The target is a DUF928 domain-containing protein.

Target sequence: MRRAITALCVPALALALAPSASARISEIGFSSSSATPACPSSPCLAVSRTSGYQAKTSTSRGPDTIPRDGRIVAWSITLGKPNKKQTTFFNTNEGGPASAQITILRPRKKLFYQVMAVSPVVQLQSYFGQTTQFPLDTTIPVKKGWVVALTVPTWAPALAIGFSNSTSWRASRQKKQCNNTTQQTAQQRVGQNTQYFCLYKTARLTFTATLISTP

Starting binder: MALIRNIRSENEVAAVVVFEDGSYEIFLLKKGYIGKKYIESLSEYDEELRKKAKELIEEMRKELSQ

Computed backbone of the complex, before any changes:
């Protein structure tokens, strides 16, 4: 049995203009000049010793969900300006000087999320009262459906309040310990897989991540 | 496929994208400003950034051709 191979001559003169590739830049999360974090107002609220992501707003389910495959190139944070007494309180009781990073989470079942990547930790005190962008020296590869979290090994005055009950964020604190800020629950290592059971309403985490995606 | 890397100068940070065909895009990353820029337009903004971007683009093209 012989297999006949028919070779077709393809004309070498076919001129086809391929569409130019184009990148898309997008912001994930929340930064607004009109919605400032609570500090120094009373109550002055901080994210402390946990990892958190915005679960819902009145207009969006999954506002911190990554919409497309790509790379995170920067993140930003909008910080309140706690006064000296407030700062001393948090430094003493919430793990030391203010600091944060972003971490990239992969959804698992039952609100478990696995840390896929981490940014460097930033010391925040010199940025109080500002919106500051932190470009990443090494960009982070991400996939559609993953989540950007704010990971706070100490404390960060990055909560805007006064939203409706349809606005909520989740944290990696232990079940039944959702109000316990003395326990370290920040998920800072790749591979950590933890349940984000704790749900907090009427507040937004004031951070963003900048995504570049290619077709 | 594309490579995506950041560069910085004293005053600016940019993300550089290089595609397999050697074409590129540059996004300026600044507080409250994000946009597209091309290498020839950077000389009016930031000559240090322009030089670094040109070098990085060539390096990234080489990586994509391997």

Every structure and outcome here is a prediction, not an experimental measurement.

## Step 1: Strand 3 and a loop

Could L29K+K36F give the binder a tighter hold on the target?

Result: Yes, a far tighter predicted hold, and this becomes the working design. In the binder's loop, K36 hydrogen-bonds to target S22, whereas F36 nestles against target I25, V73, A74 and Q133. On strand 3, position 29 moves from target V73 to Q133 and P135, and binder I34 gains target T131 and T132. Covering a largely hydrophobic patch with a ring plausibly helps, though neither substitution is tested alone.

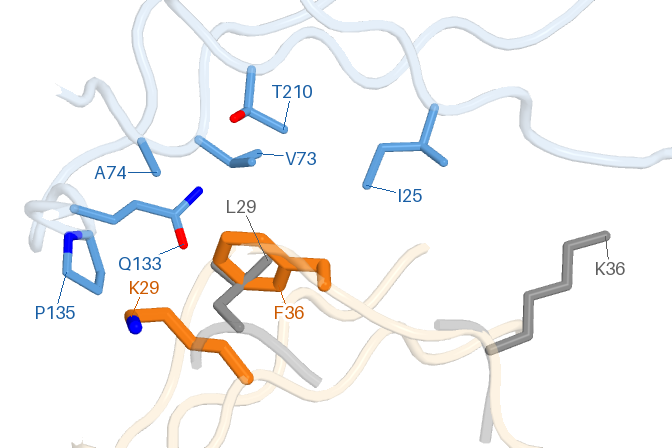
L29K+K36F near target I25, V73, Q133 and P135, with the old binder overlaid on the new pose, old side chains gray, new ones orange and target residues blue. These views use one predicted model apiece and draw its polar contacts as dashes; the text follows the consensus of the predictions, so the two can differ.

## Step 2: Strand 3 and the helix

Does K29L+E47P reduce binding to the target?

Result: Yes, predicted binding falls, so the pair is dropped. Binder L29 touches target Q133 and P135 just as lysine does, and position 47 makes no steady contact either way. Elsewhere, binder N6, I34 and F36 lose target T139, T132 and I25, respectively. Proline may disturb the helix, but its effect cannot be separated from that of K29L.

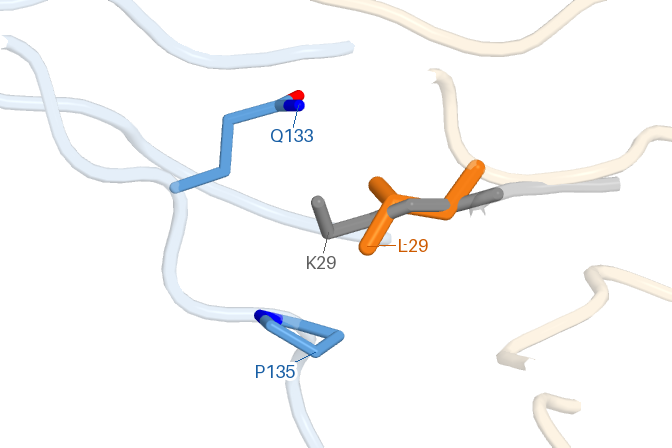
K29L beside target Q133 and P135.

## Step 3: Along strand 1

Is I4Y+R8M bad news for binding?

Result: Yes, predicted binding suffers badly, and the working design stays. Binder I4 lies against target R71 and I212 and makes backbone hydrogen bonds to R71 and T139, while binder R8 forms a salt bridge with target D137. The variant cannot be placed reliably. Tyrosine may be too bulky, and methionine has no charge to pair with aspartate.

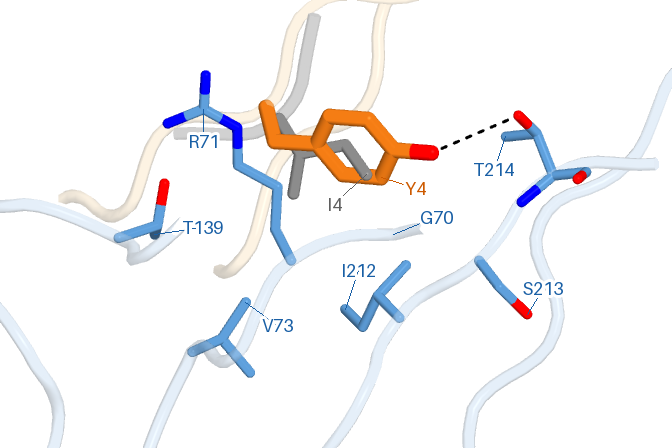
I4Y near target R71, T139 and I212.

## Step 4: The ring on strand 3

How does F27V compare with the working design?

Result: It probably underperforms by a wide margin and is discarded. Binder F27 spans target A23, I25 and I212; with valine, the binding pose is uncertain. Valine is also hydrophobic, so this patch seems to need the ring's size and reach.

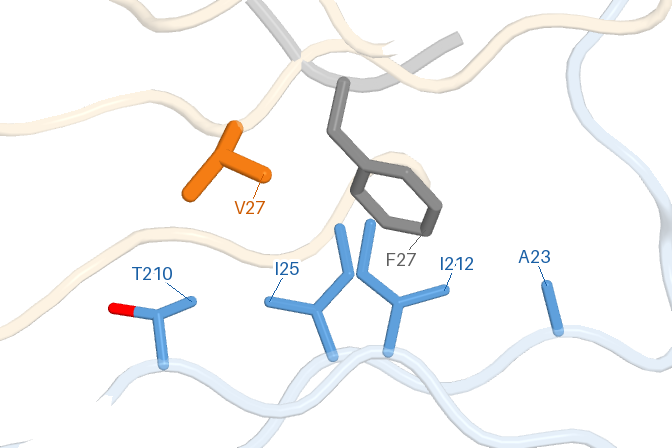
F27V near target A23, I25 and I212.

## Step 5: Strands 1 and 3

Could N6Y+K29H tighten the binder's hold?

Result: No, the predicted hold is far looser, and neither is kept. Binder N6 hydrogen-bonds to the backbone of target V73 and L136, while binder K29 rests on target Q133 and P135. No dependable pose emerges for the variant. Tyrosine may fit poorly where a small amide meets the backbone, although histidine could share the blame.

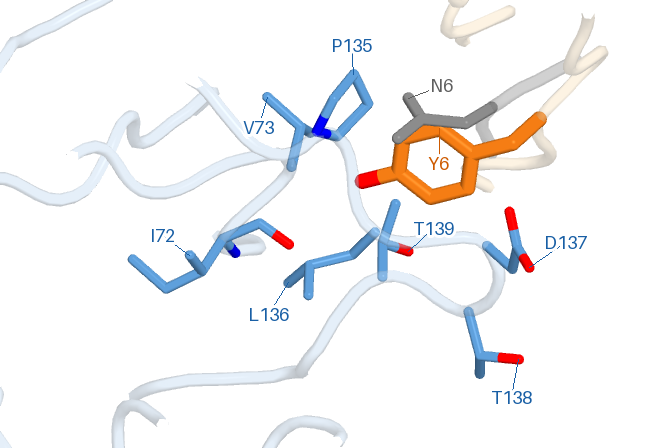
N6Y, overlaid on the earlier design's pose, near target V73, L136 and T139.

## Step 6: Arginine to lysine

Does R8K reduce binding to the target?

Result: No, predicted binding holds about level, and the working design keeps R8. Either side chain reaches from binder strand 1 to form a salt bridge with target D137, suggesting that positive charge matters more here than arginine's particular shape.

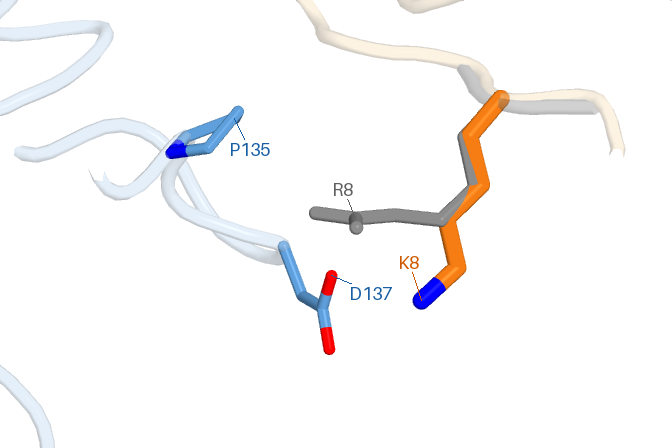
R8K beside target P135 and D137.

## Step 7: Positions 29 and 34

Is K29N+I34K bad news for binding?

Result: Yes, predicted binding drops sharply, and the pair is set aside. Binder position 29 trades packing against target Q133 and P135 for a hydrogen bond to Q133. Loop residue I34 covers target T131, T132 and Q133, but K34 finds no lasting partner, and binder G35 loses its backbone hydrogen bond to target Q133. A loosened loop is a plausible cause, though either substitution could contribute.

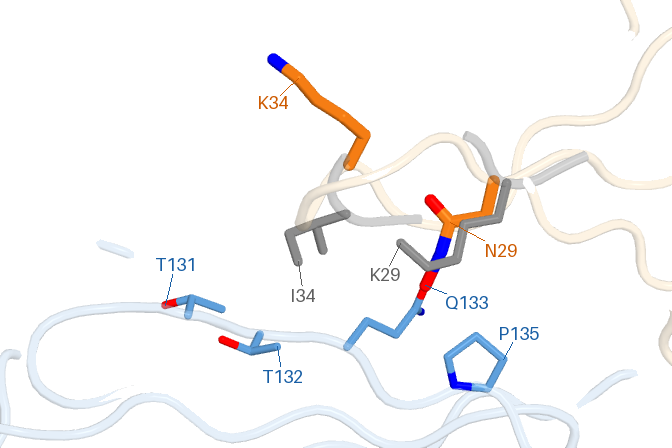
K29N+I34K near target T131, T132, Q133 and P135.

## Step 8: Loop position 45

How does Y45L fare against the working design?

Result: It probably outperforms it and is carried forward. Neither tyrosine nor leucine at this binder position steadily touches the target, so the contacts do not explain the gain.

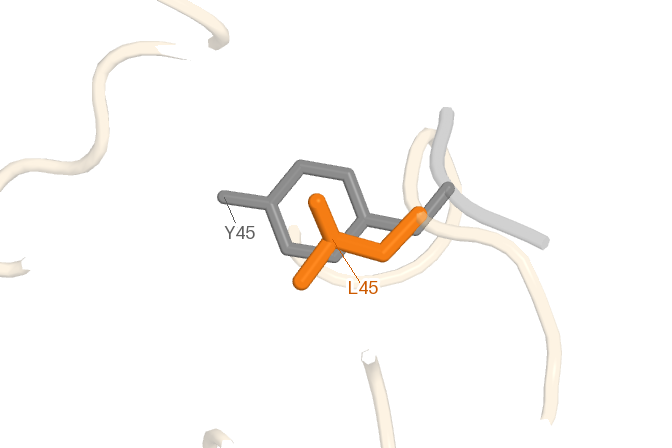
Y45L, with no target residue close enough to draw.

## Step 9: A charge on the helix

Could K54E give the binder a tighter hold?

Result: No, the predicted hold stays similar, and K54 remains. This binder position has no steady target contact with either charge, which may be why the reversal is tolerated.

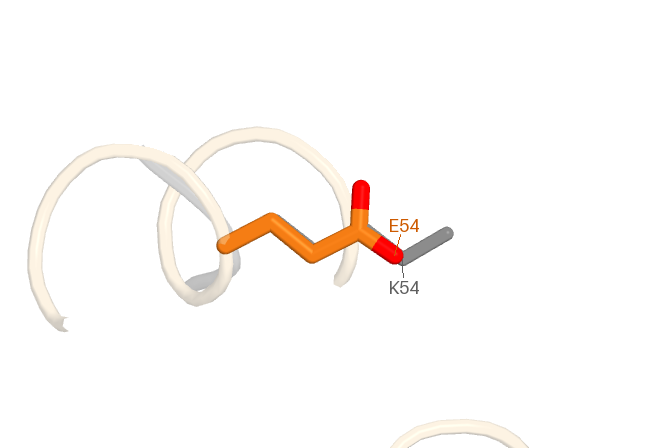
K54E, with no target residue in range.

## Step 10: A loop and the helix

Does Y38K+A53V reduce binding to the target?

Result: No, it increases predicted binding, and both join the working design. Neither loop position 38 nor helix position 53 steadily contacts the target, before or after. Binder F19 gains target A21, while binder K29 loses a hydrogen bond to target Q133. The benefit appears indirect and cannot be assigned to either substitution.

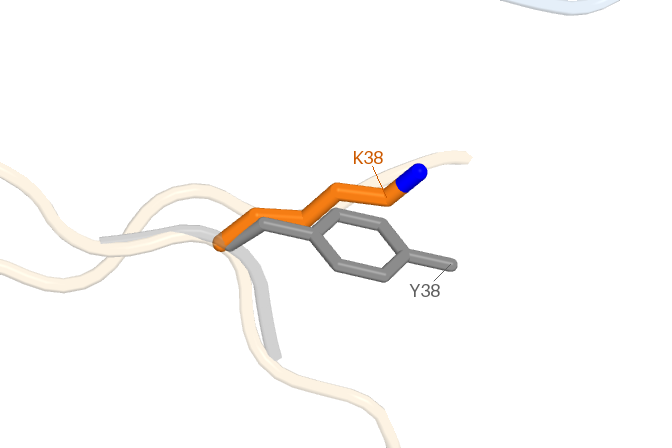
Y38K, with no target residue near enough to show.

## Step 11: Two charged residues

Is R8Y+D21L bad news for binding?

Result: Yes, predicted binding suffers greatly, so neither is adopted. Binder R8 pairs with target D137, whereas loop residue D21 has no regular partner on the target. Where the variant sits is unclear. Losing the positive charge at position 8 is a likely cost, consistent with lysine being tolerated, but D21L might also unsettle its loop.

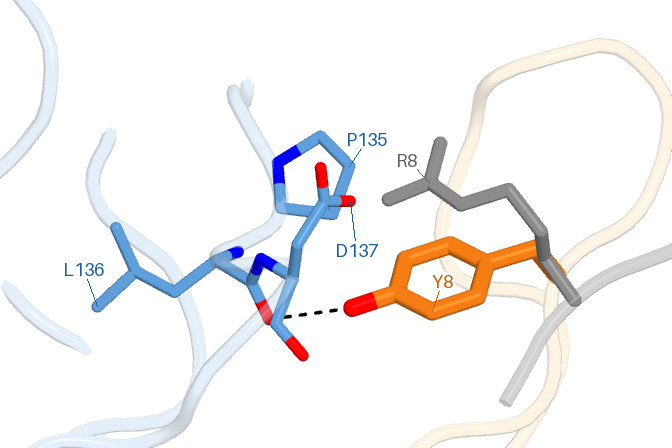
R8Y near target P135, L136 and D137.

## Step 12: Polar residues on strand 3

How does S23Q+E25N compare with the working design?

Result: It probably falls far short and is rejected. Binder E25 leans on target S22 and hydrogen-bonds to the backbone of target A23, while binder S23 has no steady contact. The variant's pose is unreliable. Asparagine may be too short to replace glutamate, though S23Q cannot be ruled out.

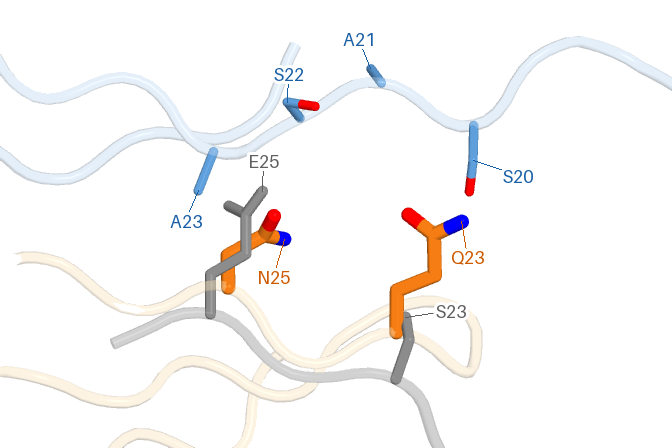
S23Q+E25N near target A21, S22 and A23.

## Step 13: Along strand 2

Could V13W+V17N tighten the hold on the target?

Result: No, the predicted hold is much looser, and both valines stay. Binder W13 still meets target P135, but N17 only grazes target A23 and T214, where V17 sits against A23. Binder A2, R8 and F19 also lose their contacts with target T214, D137 and A23, respectively. Extra bulk at 13, polarity at 17, or both may shift how the sheet sits.

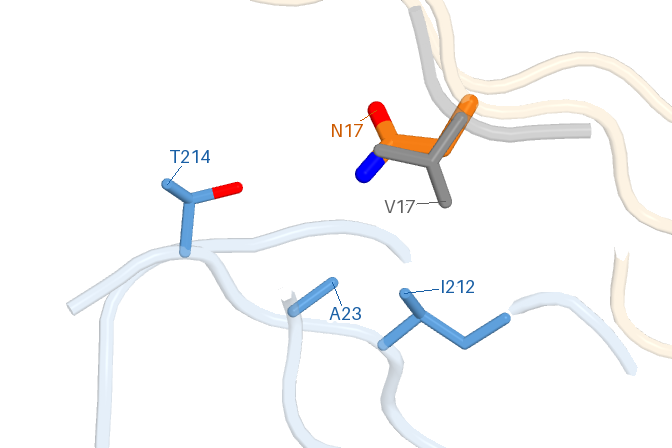
V17N near target A23, I212 and T214.

## Step 14: Asparagine to aspartate

Does N6D reduce binding to the target?

Result: Yes, it greatly reduces predicted binding, so N6 stays. On binder strand 1, D6 still touches target T139 but loses the hydrogen bonds to the backbone of V73 and L136. Aspartate is similar in size but cannot donate a side-chain hydrogen bond, which likely explains the loss. Its negative charge near target D137 may add to the cost.

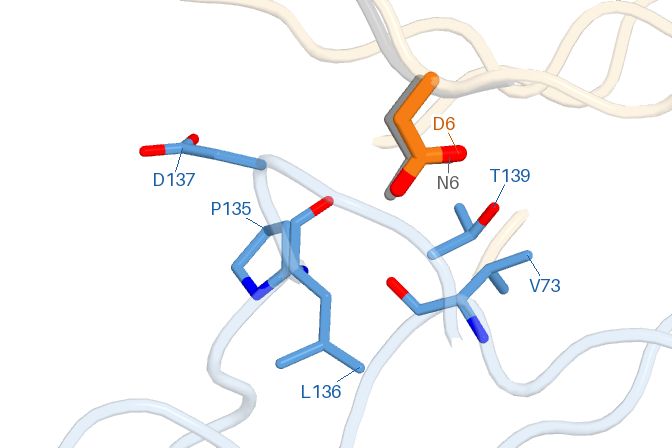
N6D near target V73, L136, D137 and T139.

## Step 15: Strand 1 and a loop

Is N6W+I34H bad news for binding?

Result: Yes, predicted binding falls steeply, and the working design is unchanged. Binder W6 lies against target L136, D137 and T139 and keeps the hydrogen bond to L136, but not to V73. Binder I4 loses its backbone hydrogen bond to target T139, and binder H34 retains target Q133 while giving up T131 and T132. Either substitution could be responsible.

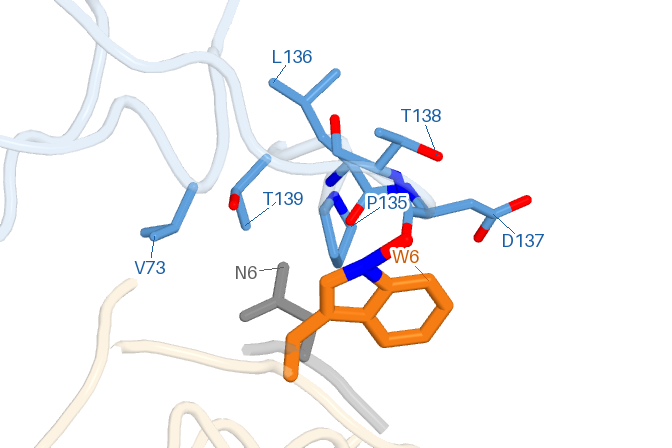
N6W near target V73, L136, D137 and T139.

## What the target wants

The best design carries L29K+K36F+Y45L+Y38K+A53V. It is predicted to do far better than the starting binder, and its interface is modelled with confidence.

Final binder: MALIRNIRSENEVAAVVVFEDGSYEIFLKKKGYIGFKKIESLSELDEELRKKVKELIEEMRKELSQ

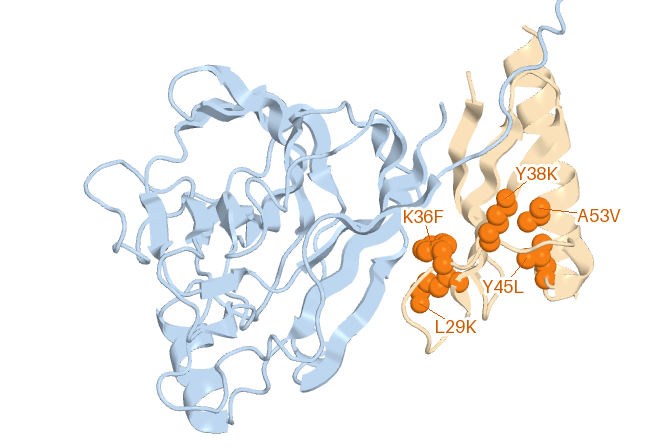
The final complex, with the target pale blue, the binder pale orange and side chains changed from the start as orange spheres.

The predictions favor a binder sheet and loop that cover the target's nonpolar surface. Aromatic rings suit binder position 27, against target A23, I25 and I212, and apparently position 36, against target I25, V73 and A74. Binder I4, V13, V17, F19 and I34 extend the hydrophobic packing, and K29 lies along target Q133 and P135.

They also favor specific polar partners on the binder: asparagine at 6 for the backbone of target V73 and L136, arginine or lysine at 8 for target D137, and probably glutamate at 25 for the backbone of target A23. Substitutions away from the interface can help too, for reasons the contacts leave open.

The clearest things to avoid, according to the predictions, are shrinking F27 and making position 6 acidic. Paired substitutions also caution, less conclusively, against bulky rings at 4, 6 or 13, an uncharged residue at 8, polar residues at 17 or 34, a shorter side chain at 25, and proline at 47.